# Nanobody design against a Cytophagales TPR repeat-containing protein

The target is a TPR repeat-containing protein from Cytophagales, possibly a single domain of it.

Target sequence: MSSSRIDQLQQFYQEDPTDPFNLYALALEQQKIDGQKAIELFTRLTKEHPEYIPTYYHLGRAYQDLGNRDQALKTFMAGIEQARRHSDLKALRELHAAHQDLLFDIE

Starting nanobody, numbered sequentially along the chain: QVQLQESGGGLVQPGGSLRLSCAASGSDSEIGVLGWYRQAPGKQRELVAAIKSNGSKFYADSVKGRFTISRDNAKNTVYLQMNSLKPEDTAVYYCTALGGYFLDEYWGQGTQVTVSS

All structures and binding effects here are predictions from modelled interfaces, not measurements.

## 1. V33I

The V33I variant's predicted grip on the target is no tighter or looser than before. Valine in CDR1 rests against target F12 and F21, and isoleucine reaches the same rings. This hydrophobic patch seems to accept an extra carbon without rewarding it. The starting design remains the parent sequence.

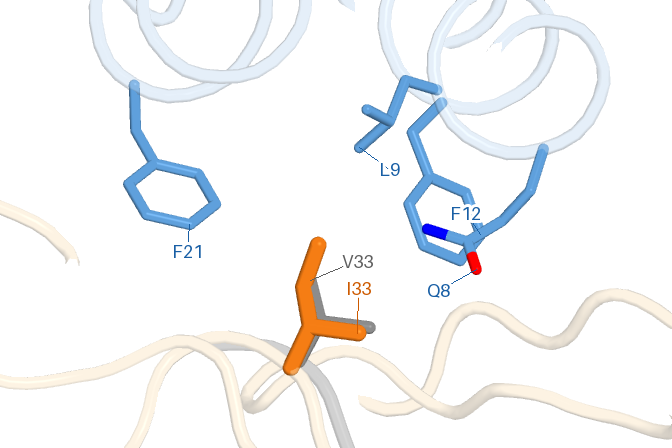
V33I beside target Q8, L9, F12 and F21, with the old side chain gray, the new one orange and target residues blue. Only one of the repeated predictions is pictured each time, with dashes for its possible hydrogen bonds; the text counts only contacts that most of the models share.

## 2. V33W+L103Y+E105R

Checked computationally, V33W+L103Y+E105R looks like a major downgrade. The model cannot place the variant reliably, so only the old contacts offer clues. Bulky rings may crowd the sites where V33 meets target F12 and F21 and where CDR3's L103 meets target F21, Y24, A25 and L28. E105R puts a positive charge where glutamate forms salt bridges with target R5 and K32. Any of these could be responsible, and none is kept.

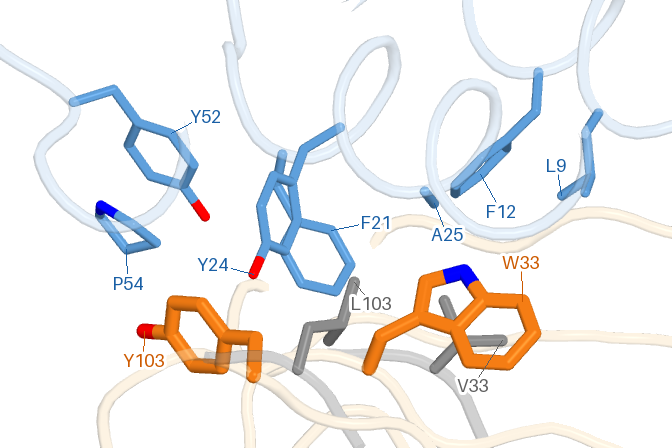
L103Y and V33W with target L9, F12, F21, Y24, A25, Y52 and P54.

## 3. F58T

Introducing F58T is predicted to lower binding sharply. In the parent sequence, this CDR2 phenylalanine lies across target S3, D7, Q8, Q11 and F12. The variant has no dependable bound model, but a small, polar threonine probably cannot cover that stretch of helix as a flat ring does. F58 stays.

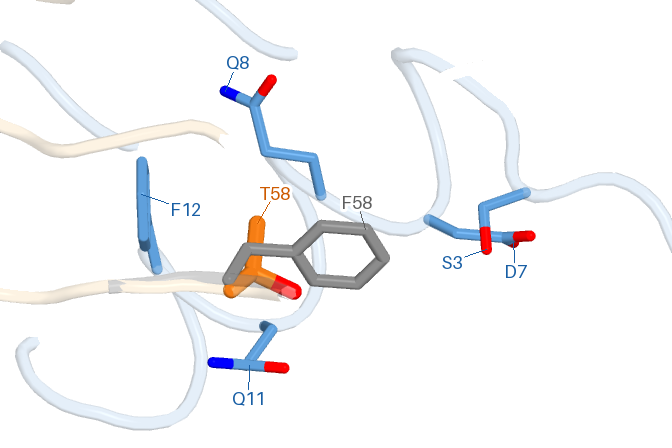
F58T laid onto the parent sequence's pose, with target S3, D7, Q8, Q11 and F12.

## 4. L98H

The L98H variant's modelled grip is far looser than before. L98 in CDR3 leans against target R5, and with histidine the binding mode becomes uncertain. A rigid, polar ring may be a poor substitute for leucine's nonpolar surface beside the arginine. The edit is dropped.

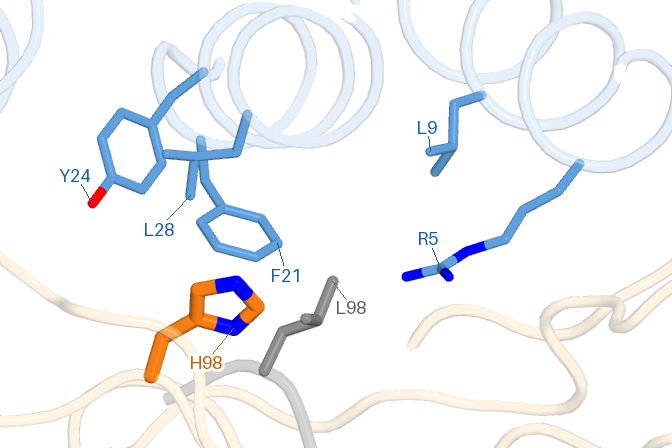
L98H with target R5, L9, F21, Y24 and L28.

## 5. K52L+F58I+F102L

In silico, K52L+F58I+F102L looks like a severe downgrade. No trustworthy complex emerges. Leucine cannot reproduce the salt bridge from CDR2's K52 to target D19 or its hydrogen bond to target N22. The other edits remove rings: F58 from the target's first helix, and CDR3's F102 from target P54, Y57 and E94. Their shares of the loss cannot be separated, and the parent sequence stands.

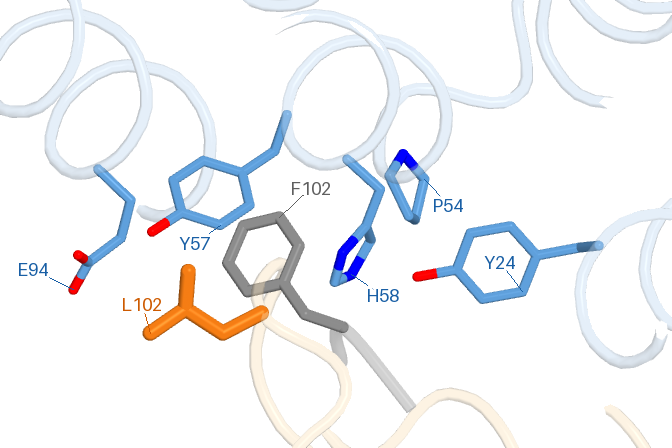
F102L with target Y24, P54, Y57, H58 and E94.

## 6. Y101W

Introducing Y101W is expected to raise binding. Tyrosine at this CDR3 position touches target P54, K90 and A91 and hydrogen-bonds to D88. Tryptophan gives up that bond but extends to target Y57 and E94, and its backbone takes over a hydrogen bond to target Y24 from binder F102. Binder F102 also leaves target P54, and binder F58 leaves target D7.

The broader indole probably covers the surface between these target helices well enough to outweigh the losses. This variant becomes the parent sequence.

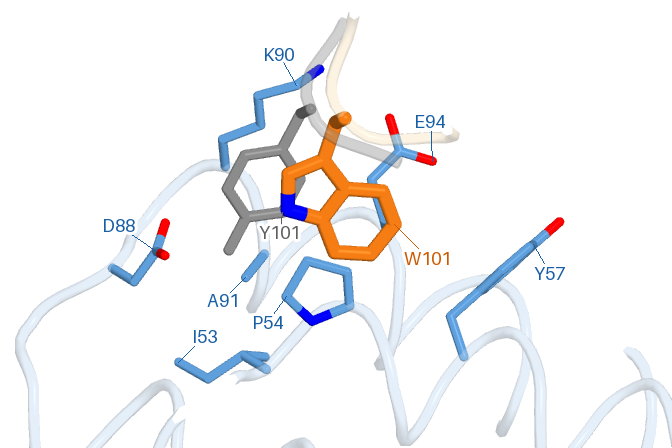
Y101W with target I53, P54, Y57, D88, K90, A91 and E94.

## 7. S56G+W101F+L103N

The S56G+W101F+L103N variant's computed grip is looser than before. Each edit thins a contact: G56 in CDR2 only grazes target F12, F101 no longer reaches target K90, and the polar N103 loses target F21. Binder K52 and L98 also part from target F21 and R5, respectively.

A new hydrogen bond from binder N54 to target D16 apparently does not compensate. Reduced packing is a plausible cause, though no single edit can be blamed. All are discarded.

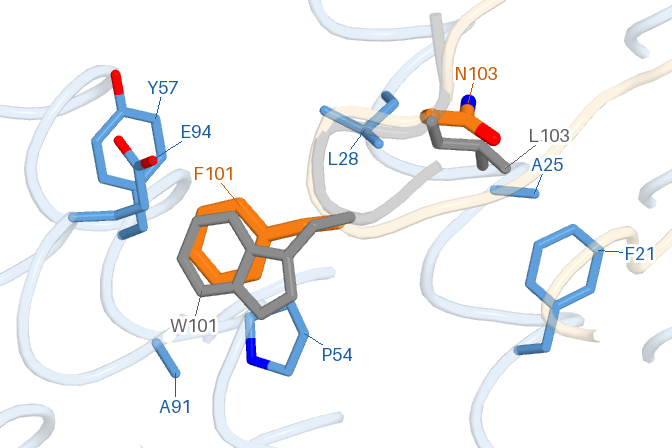
W101F and L103N with target F21, A25, L28, P54, Y57, A91 and E94.

## 8. L98Y

Tested computationally, L98Y looks like a downgrade. Tyrosine hydrogen-bonds to target R5 and reaches F21 and L28, but the nanobody shifts. Binder F102 gains contacts with target Y24, H58 and A91, while binder V33 loses target F12 and framework L47 loses target S4 and Q8.

Together with L98H, this suggests that a polar ring fits poorly here, and that local gains can cost contacts elsewhere. L98 stays.

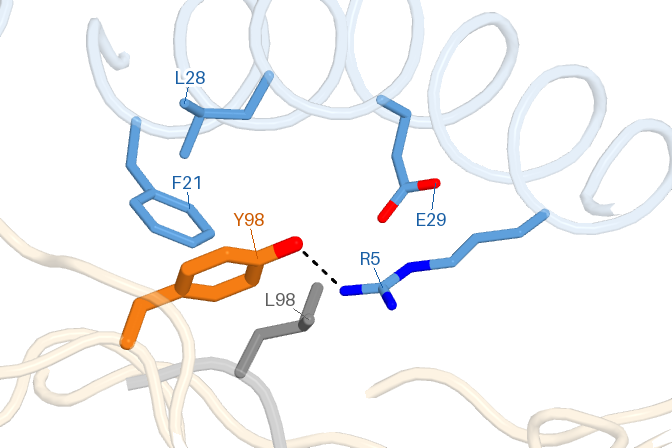
L98Y with target R5, F21, L28 and E29.

## 9. V33I+S53R+K57T

Introducing V33I+S53R+K57T is predicted to leave binding essentially intact. I33 again meets target F12 and F21. Binder position 53 in CDR2 makes no lasting contact as serine or arginine. Binder position 57 hydrogen-bonds to target Q11 through its backbone, which threonine supplies just as lysine does. Binder W101 picks up target I53 without evident benefit, and the parent sequence is unchanged.

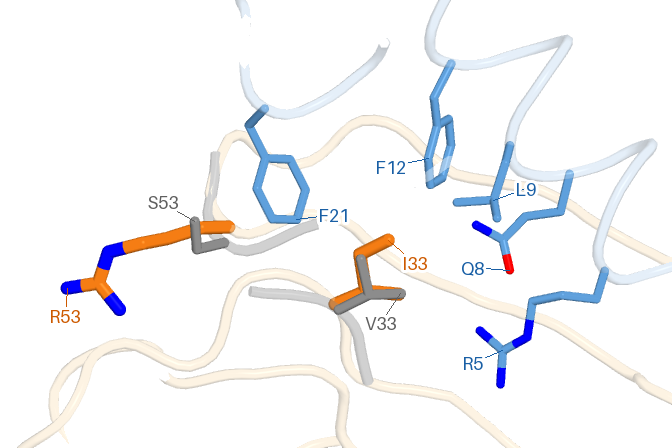
V33I and S53R with target R5, Q8, L9, F12 and F21.

## 10. F58I+L103Q+E105Y

The F58I+L103Q+E105Y variant's predicted grip is much looser than before. Its placement is unresolved. The edits take the ring off target Q8, Q11 and F12, put a polar amide into the largely hydrophobic site around target F21 and L28, and remove the charge that pairs with target R5. Each could plausibly hurt, and none is carried forward.

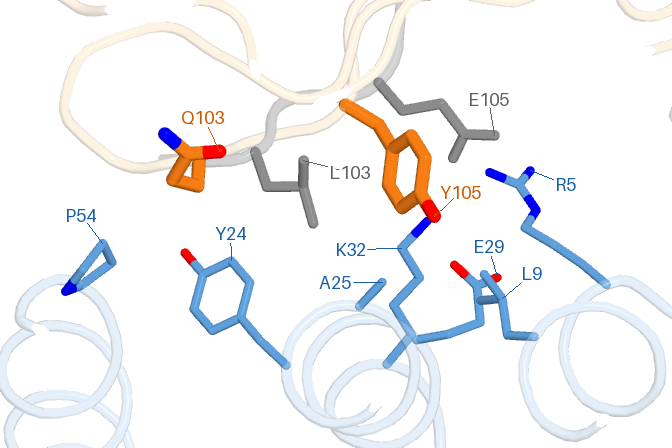
L103Q and E105Y with target R5, L9, Y24, A25, E29, K32 and P54.

## 11. F58Y

Checked in silico, F58Y looks like a wash. Tyrosine keeps phenylalanine's contacts with target Q8 and F12 but not Q11. Set beside F58T, this suggests that the ring is what counts and that a hydroxyl adds nothing. The parent sequence keeps F58.

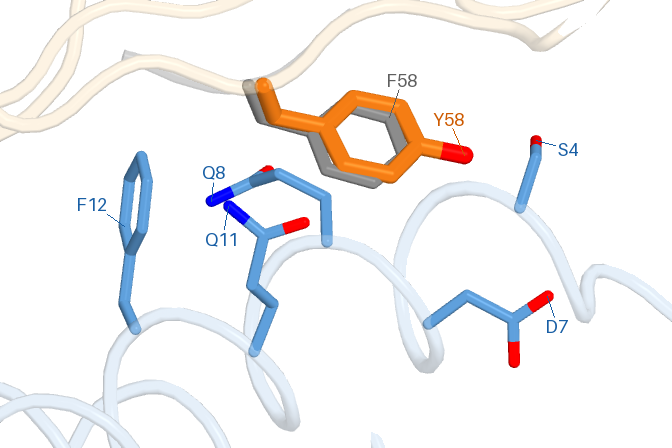
F58Y with target S4, D7, Q8, Q11 and F12.

## 12. E105D

Introducing E105D is expected to lower binding. Aspartate preserves the salt bridge to target R5, yet binder Y37 and L98 lose their packing against that arginine, and binder L47 loses target S4. The shorter acid may satisfy the charge only by disturbing the fit around R5. Glutamate is retained.

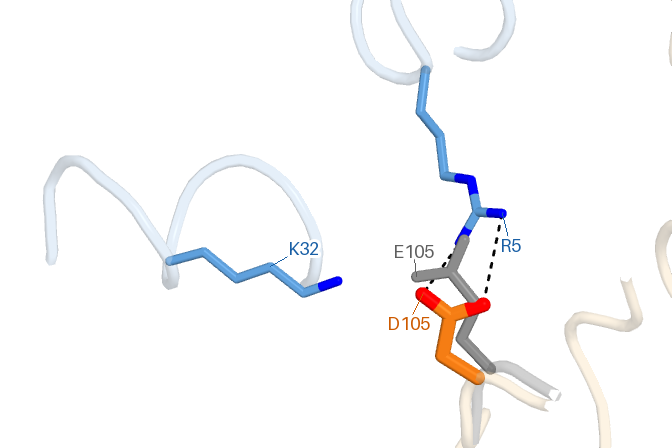
E105D with target R5 and K32.

## 13. G32A+V33I+K57T

The G32A+V33I+K57T variant's modelled grip is tighter than before. Glycine in CDR1 hardly reaches target F21, whereas alanine sets a methyl group against it. I33 keeps target F12 and F21, and T57 keeps the backbone bond to target Q11.

Because V33I and K57T appeared in a neutral trial, G32A is the likeliest contributor, but it is never tested alone and may depend on its partners. All three edits join Y101W in the new parent sequence.

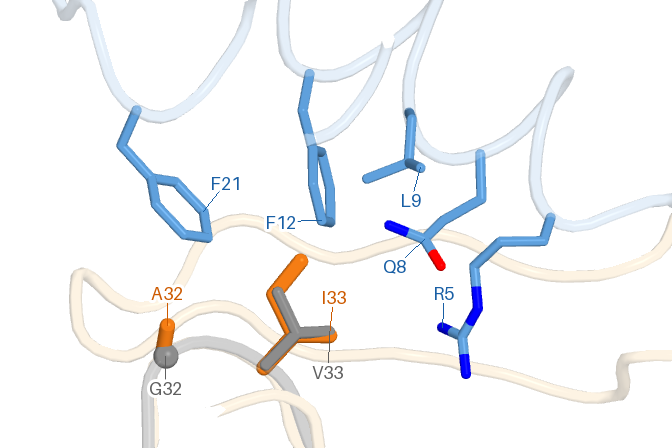
V33I and G32A with target R5, Q8, L9, F12 and F21.

## 14. A50N+L98H+L103R

By computation, A50N+L98H+L103R looks like a major downgrade. The model settles on no credible arrangement. A50N enlarges a small CDR2 residue that sits against target Q8, and L103R brings charge into a mostly nonpolar site. L98H already carries a large predicted penalty alone, so little can be concluded about the other two. The parent sequence stands.

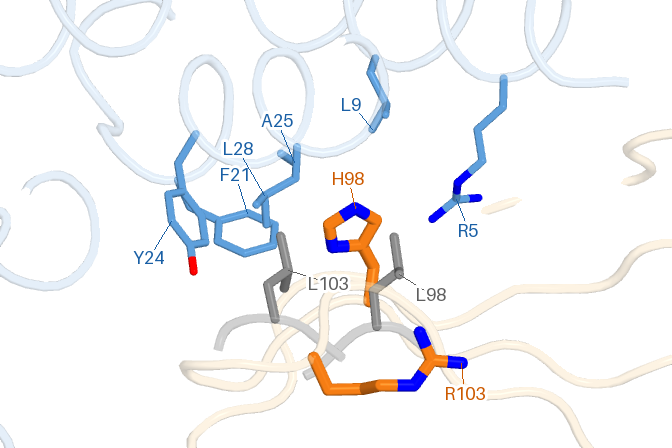
L98H and L103R with target R5, L9, F21, Y24, A25 and L28.

## 15. K52A+S53R+F58Y

Introducing K52A+S53R+F58Y is predicted to weaken binding. Alanine keeps lysine's contact with target F12 but loses F21, the D19 salt bridge and the N22 hydrogen bond. Binder R53 finds no steady partner, and binder Y58 loses target D7 and Q11. Elsewhere, binder L103 leaves target Y24, while binder N54 gains a bond to target D16.

The earlier neutral results involving S53R and F58Y make K52A the main suspect. None of the edits is kept.

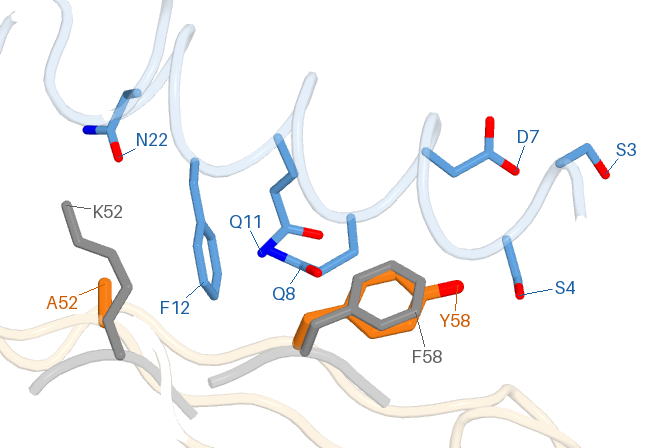
F58Y and K52A with target S3, S4, D7, Q8, Q11, F12 and N22.

## 16. K52A+F58Y+E105D

The K52A+F58Y+E105D variant's computed grip is looser than before. A52 again touches only target F12, Y58 loses target Q11, and D105 pairs with target R5 but no longer K32. Binder Y37, W101 and L103 lose packing against target R5, K90 and Y24, respectively.

New hydrogen bonds, from binder S56 to target E15 and from the W101 backbone to target H58, seem insufficient. Both shortened side chains may contribute, and the variant is set aside.

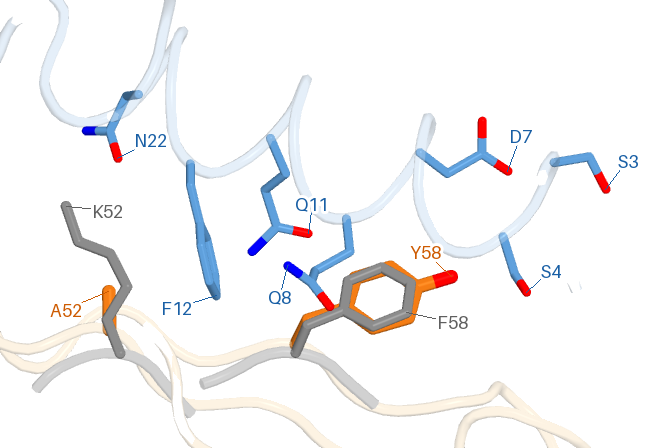
F58Y and K52A with target S3, S4, D7, Q8, Q11, F12 and N22.

## 17. K52S

Checked in silico, K52S looks like a downgrade. Serine retains target F12 but falls short of D19, F21 and N22, while binder W101 and L103 lose target K90 and Y24. This single edit supports the reading of the K52A trials: lysine appears to supply both a long hydrocarbon stem for the rings and a charged tip for the polar partners. K52 stays.

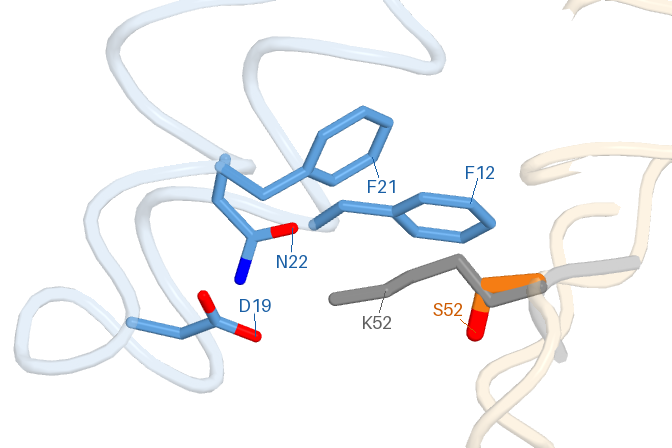
K52S with target F12, D19, F21 and N22.

## Final design

The best design comes from trial 13 and carries G32A+V33I+K57T+Y101W. It is predicted to bind far better than the start, with moderate confidence in the modelled interface.

Final sequence: QVQLQESGGGLVQPGGSLRLSCAASGSDSEIAILGWYRQAPGKQRELVAAIKSNGSTFYADSVKGRFTISRDNAKNTVYLQMNSLKPEDTAVYYCTALGGWFLDEYWGQGTQVTVSS

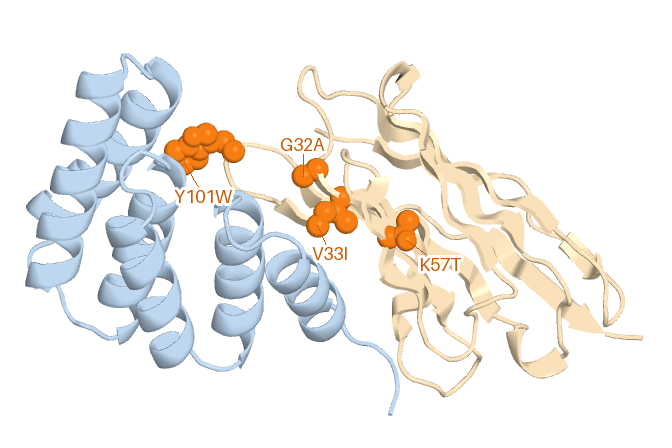
The final complex, with the target pale blue, the binder pale orange and side chains that differ from the start as orange spheres.

## What this target wants

The predictions favor close nonpolar packing around target F12 and F21, supplied by binder A32, I33 and the stem of K52. Valine also serves at position 33. The charged tip of K52 meets target D19 and N22, and every variant replacing this lysine fares worse. Binder position 58 favors phenylalanine or tyrosine over target Q8 and F12.

In CDR3, the predictions favor tryptophan at 101, spanning target I53, P54, Y57, K90, A91 and E94. Binder F102 beside it and L103 against target F21, Y24, A25 and L28 are worth keeping, although they are changed only in combinations. Target R5 favors binder L98, framework Y37 and a full-length glutamate at 105, which also reaches target K32.

The models argue against shortening binder K52 or E105, removing the ring at 58, or placing a polar ring at 98. More tentatively, they disfavor polar or charged residues at 103. Binder positions 53 and 57 appear the most tolerant, since the first makes no steady contact and the second binds through its backbone.